Mutating a nanobody against a Methylobacteriaceae DNA-binding protein

The target, a DNA-binding protein from Methylobacteriaceae: MSANPQVHSPAQAPAVSSHAAVFDRIRNGLNVRVSDLAPVIGITEQGLYRAIREKRVEAISIGRAVFVPARVAAPLVGMRADAIAA

The starting nanobody, numbered sequentially along the chain: QVQLVESGGGLVQAGGSLRLSCAASGSIPSNNIMGWYRQAPGKQRELVAAITISGTSIYADSVKGRFTISRDNAKNTVYLQMNSLKPGDTAVYYCNLRYYGSGERYSYWGQGTQVTVSS

All structures and binding outcomes here were predicted by computer, and none was measured experimentally.

Trial 1. Ile33Arg+Thr56Met changed CDR1 and CDR2. Ile33 had rested against target Leu76, while Thr56 only grazed target Arg56, Val57 and Leu76. Predicted affinity increased, and this variant became the parent. Arg33 kept the Leu76 contact and hydrogen-bonded to the backbone of target Ile41 and Leu76, while Met56 lay across target Val57, Val72, Pro75 and Leu76. Elsewhere, binder Asp61 gained a hydrogen bond to target Thr44, and binder Arg98 lost one to target Ile41. Either longer side chain could have helped.

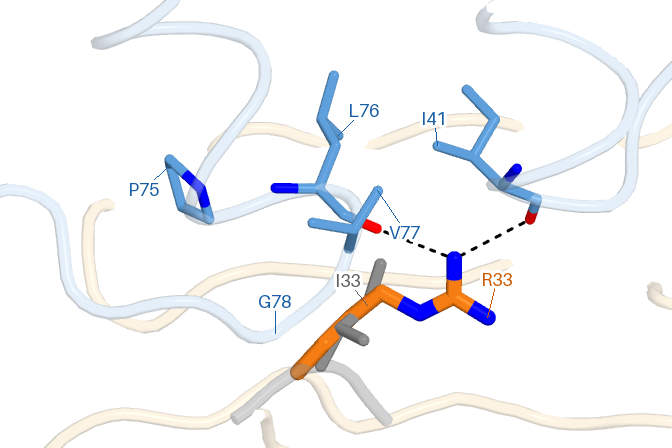
Ile33Arg near target Ile41 and Leu76, with the old side chain gray, the new one orange and target residues blue. Throughout, dashed lines are the polar contacts of just the one model drawn; only those that persist from model to model count as bonds in the text.

Trial 2. Tyr99Ala+Tyr100Met replaced two CDR3 rings. Tyr99 had brushed target Gly78; Tyr100 had touched target Phe23 and Met79 and made a backbone hydrogen bond with Gly78. Predicted affinity decreased sharply, and no reliable binding pose emerged. Lost packing or a changed loop shape might explain it, but the two mutations could not be separated.

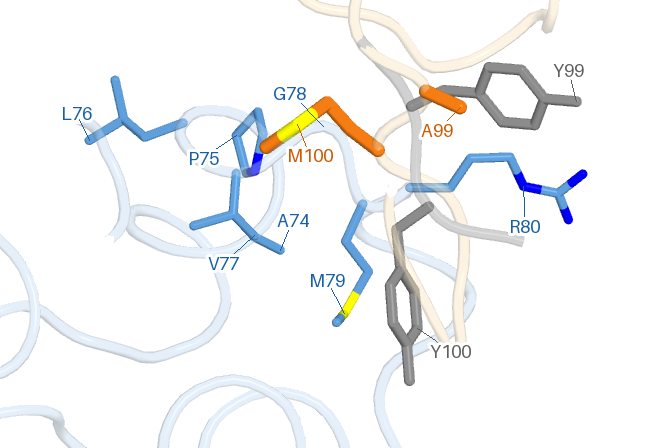
Tyr99Ala+Tyr100Met, laid onto the parent's pose, near target Gly78 and Met79.

Trial 3. Arg33Ser shortened the CDR1 side chain that hydrogen-bonded to target Ile41 and Leu76. A large decrease in predicted affinity followed, with no dependable placement of the nanobody. Serine was probably too short to reach those backbone groups or cover Leu76.

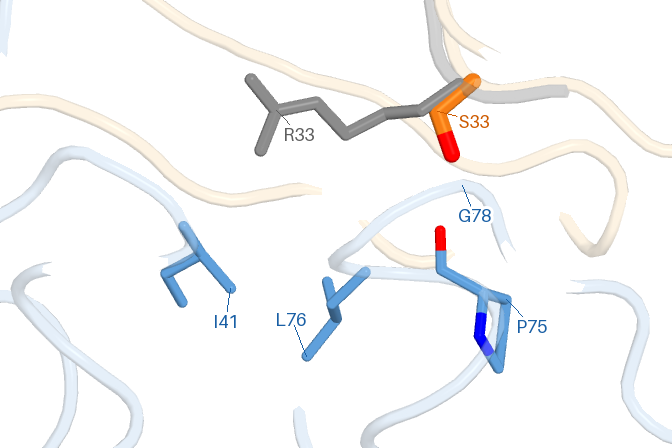
Arg33Ser, laid onto the parent's pose, near target Ile41 and Leu76.

Trial 4. Met56Glu put a charge in CDR2, where methionine had covered target Val57, Val72, Pro75 and Leu76. Predicted affinity decreased steeply, and the pose became uncertain. A carboxylate on this hydrophobic patch would likely give up water with little in return.

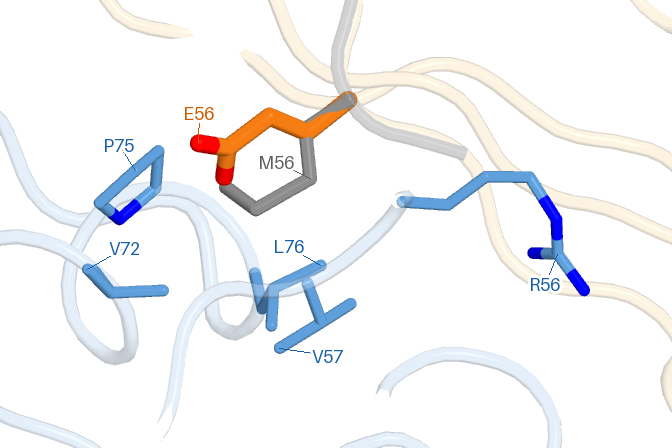
Met56Glu, laid onto the parent's pose, near target Val57, Val72, Pro75 and Leu76.

Trial 5. Ser57Ile+Ile58Tyr enlarged two CDR2 residues. The backbone of Ser57 had hydrogen-bonded to target Arg56, and Ile58 had sat against target Ile41 and Ile43. Predicted affinity decreased, without a trustworthy pose. The tyrosine may have crowded the target, or the branched isoleucine may have disturbed the binder's backbone.

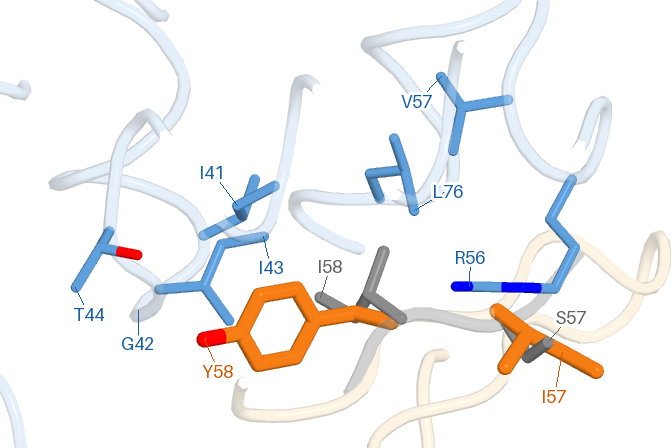
Ser57Ile+Ile58Tyr, laid onto the parent's pose, near target Ile41, Ile43 and Arg56.

Trial 6. Asn31Trp placed a large ring in CDR1, where the parent's asparagine touched only target Arg80. Predicted affinity increased greatly, and the mutation was carried forward. Trp31 lay against both Met79 and Arg80 of the target. Its broad indole face probably suited the hydrophobic methionine and the arginine's long chain and flat, charged tip.

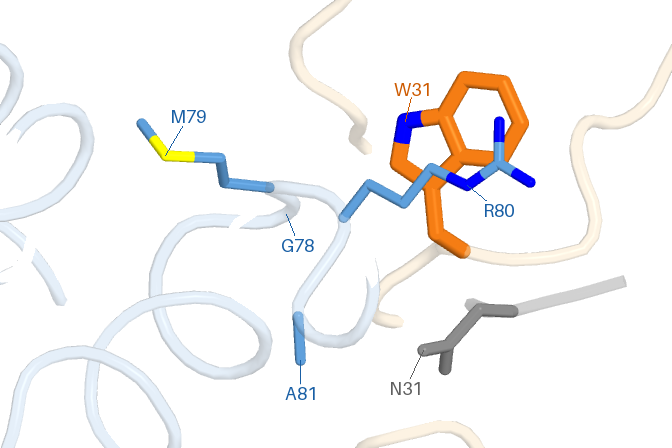
Asn31Trp beside target Met79 and Arg80.

Trial 7. Tyr59Phe+Ser107Arg removed a CDR2 hydroxyl and added a CDR3 charge. Tyr59 had leaned on target Arg56, whereas Ser107 had no consistent partner. The result was a large decrease in predicted affinity and an unresolved pose. The contacts did not explain it, since phenylalanine retained the ring.

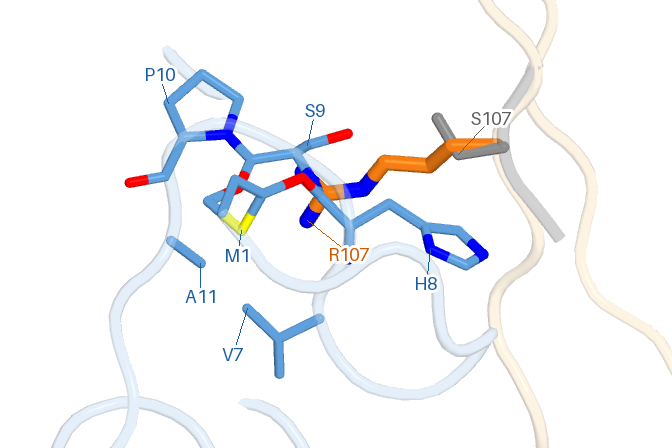
Ser107Arg, laid onto the parent's pose, near target His8, Ser9 and Pro10.

Trial 8. Ile58Leu+Arg105Trp altered the CDR2 contact with target Ile41 and Ile43 and the CDR3 contact with target Phe23. Predicted affinity decreased heavily, and the complex could not be modelled with confidence. Leucine's different branching or tryptophan's bulk could have spoiled the fit.

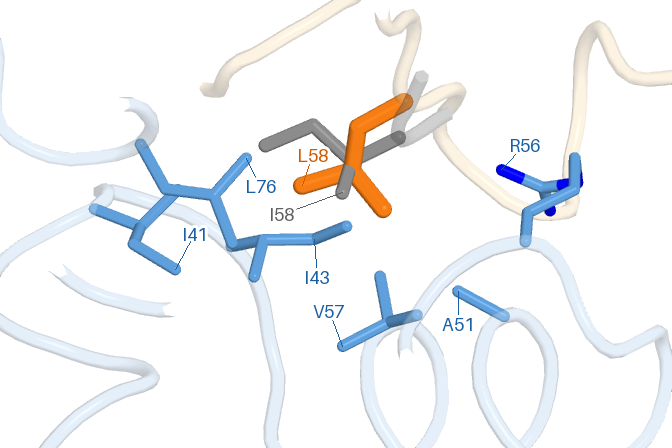
Ile58Leu near target Ile41 and Ile43.

Trial 9. Trp31Gln exchanged the CDR1 ring on target Met79 and Arg80 for an amide. Predicted affinity decreased greatly. Gln31 still touched Arg80 but missed Met79, as asparagine had, suggesting that this position needed a broad hydrophobic surface spanning both.

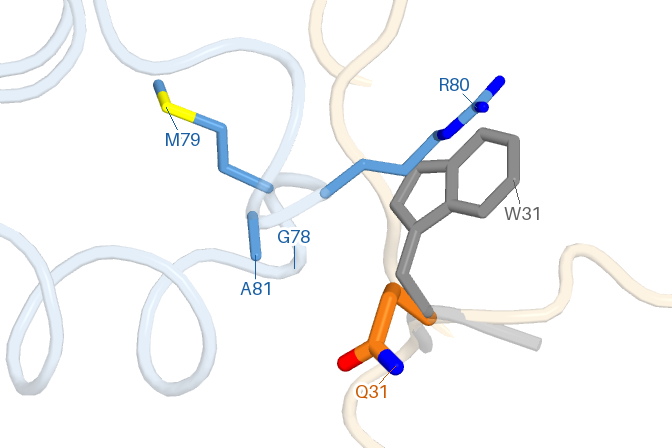
Trp31Gln beside target Met79 and Arg80.

Trial 10. Met56Tyr brought a ring to the CDR2 position that covered target Val57, Val72, Pro75 and Leu76. There was a steep decrease in predicted affinity, and no convincing pose. Taken with the threonine and glutamate results, this suggested that the patch preferred a long, flexible, nonpolar chain.

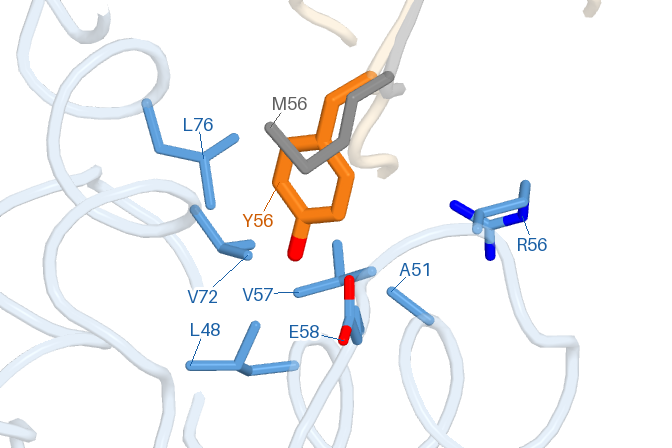
Met56Tyr, laid onto the parent's pose, near target Val57, Val72 and Leu76.

Trial 11. Arg105Tyr changed the CDR3 residue resting on target Phe23. Predicted affinity decreased. Yet Tyr105 kept that contact and added a backbone hydrogen bond with target Ala11, while the nanobody shifted and its Tyr100 settled against target Arg27. These added contacts left the decrease unexplained.

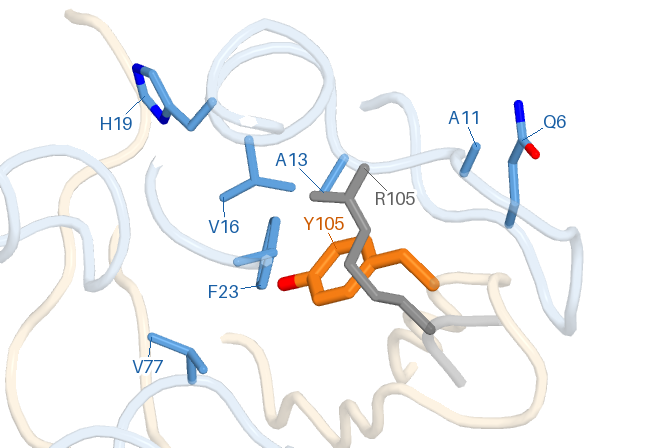
Arg105Tyr near target Ala11 and Phe23.

Trial 12. Arg105Ser tried a small side chain in place of the same arginine on target Phe23. Predicted affinity was essentially unchanged, and the parent was retained. Ser105 still touched Phe23 in a shifted pose. Binder Asp61 switched its hydrogen bond from target Thr44 to Gln46, and binder Arg98 and Tyr108 met target Val77 and Gln12, respectively. Arginine's length and charge therefore seemed dispensable here.

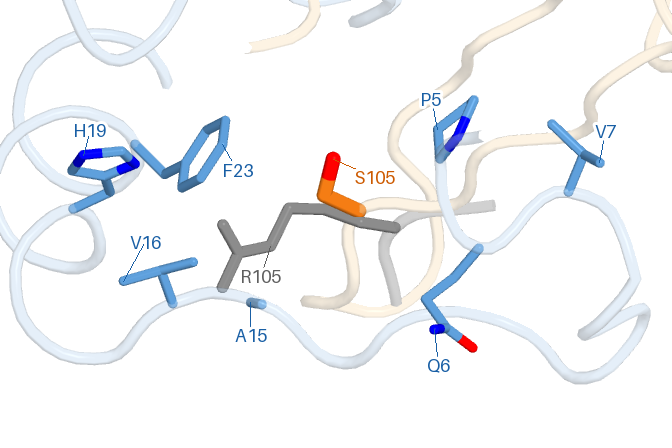
Arg105Ser near target His19 and Phe23.

Trial 13. Arg98Tyr replaced a CDR3 residue that now only skimmed target Val40 and Gly78. Predicted affinity increased, giving a new parent. Tyr98 hydrogen-bonded to the backbone of target Val77 and lay against Val77 and Gly78. A ring with a polar tip probably suited this helix end, which offered both nonpolar surface and accessible backbone.

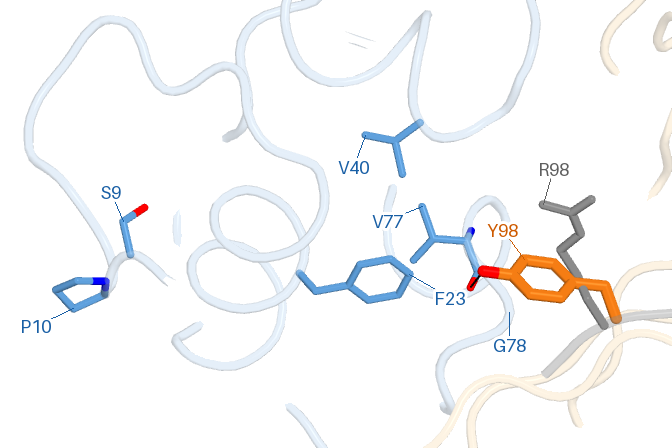
Arg98Tyr beside target Val77 and Gly78.

Trial 14. Arg33Thr+Tyr59Arg changed the CDR1 residue bonded to target Ile41 and Leu76 and the CDR2 ring on target Arg56. Predicted affinity decreased sharply, leaving the binding mode uncertain. Threonine, like serine, probably lacked the reach, and Arg59 may also have been repelled by the target's arginine.

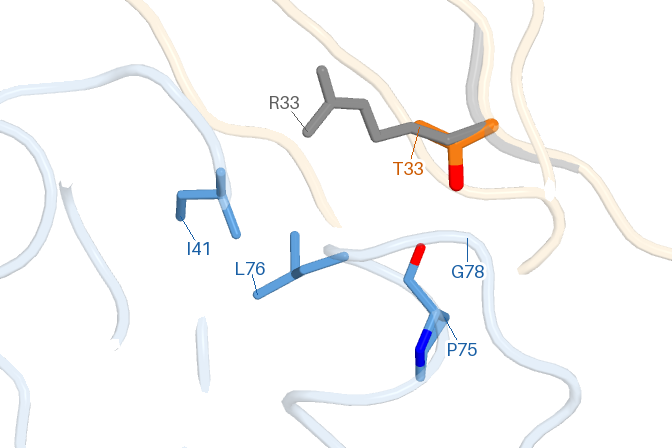
Arg33Thr, laid onto the parent's pose, near target Ile41 and Leu76.

Trial 15. Tyr100Arg+Gly101Asp introduced opposite charges into CDR3. Tyr100 had touched target Phe23 and Met79 and hydrogen-bonded to target Arg27 and, through its backbone, Gly78; Gly101 had no stable contact. An increase in predicted affinity made this the parent. Arg100 kept the backbone bond and lay along Phe23, Gly78 and Met79, without bonding to Arg27, while Asp101 found no lasting partner. As the pose shifted, binder Asp61 came against target Thr44 but lost a hydrogen bond to Gly47. Binder Met56 left target Val57, and binder Arg105 left target Phe23. These exchanges did not clearly explain the gain, and neither mutation could be credited alone.

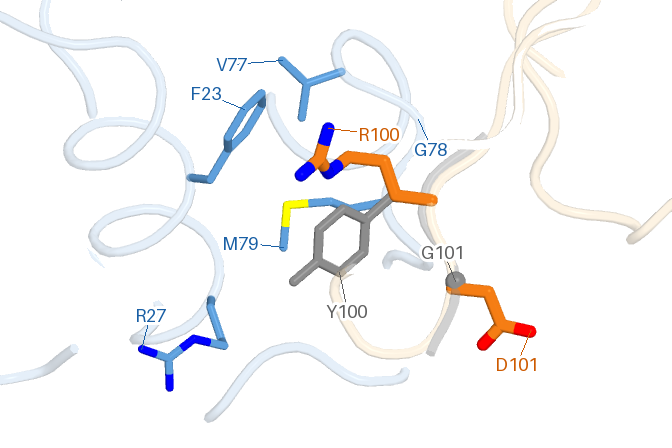
Tyr100Arg+Gly101Asp near target Phe23, Arg27, Gly78 and Met79.

Trial 16. Ile58Trp+Tyr99Gly enlarged the CDR2 residue on target Ile41 and Ile43 and removed the CDR3 side chain that grazed target Gly78. Predicted affinity decreased greatly, with no credible pose. Tryptophan may have been too bulky, or glycine may have loosened the loop.

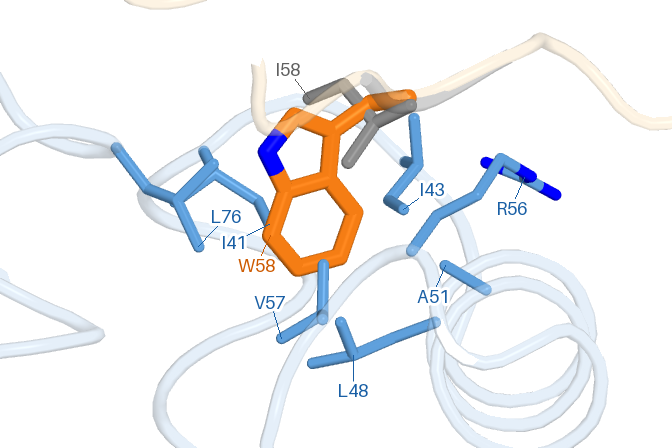
Ile58Trp, laid onto the parent's pose, near target Ile41, Ile43 and Leu76.

The best design came from trial 15 and carried Asn31Trp+Ile33Arg+Thr56Met+Arg98Tyr+Tyr100Arg+Gly101Asp. Its interface was modelled with confidence, and its predicted affinity had increased greatly over the start.

Its sequence: QVQLVESGGGLVQAGGSLRLSCAASGSIPSWNRMGWYRQAPGKQRELVAAITISGMSIYADSVKGRFTISRDNAKNTVYLQMNSLKPGDTAVYYCNLYYRDSGERYSYWGQGTQVTVSS

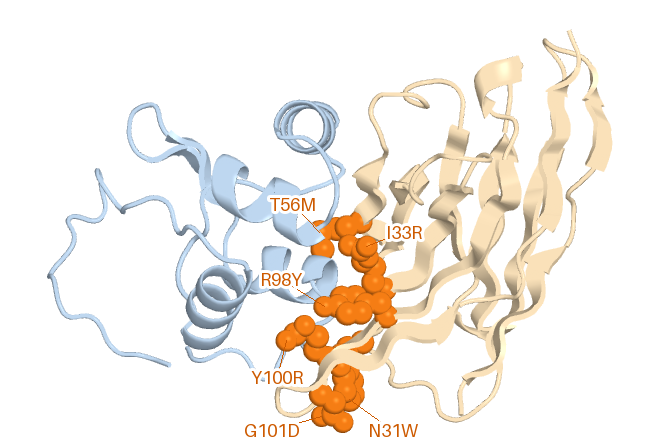
The final complex, with the target pale blue, the binder pale orange and side chains that differ from the start as orange spheres.

The predictions favored a binder that covered the target from Pro75 to Arg80, combining hydrophobic packing with hydrogen bonds to its backbone. Single mutations supported four binder positions: a broad aromatic at 31 over target Met79 and Arg80; a long hydrogen-bond donor at 33 reaching target Ile41 and Leu76; a flexible hydrophobic chain at 56 on target Val72, Pro75 and Leu76; and tyrosine at 98 against target Val77 and Gly78. At binder position 100, both tyrosine and arginine covered target Phe23 and Met79 while keeping the backbone bond to Gly78.

The predictions also favored retaining binder Ile58 on target Ile41 and Ile43, Tyr59 on target Arg56, and Tyr99, although these were only changed in paired mutations. They disfavored amides at binder position 31, short polar residues at 33, glutamate or tyrosine at 56, and tyrosine at 105, where extra contacts came with lower predicted affinity.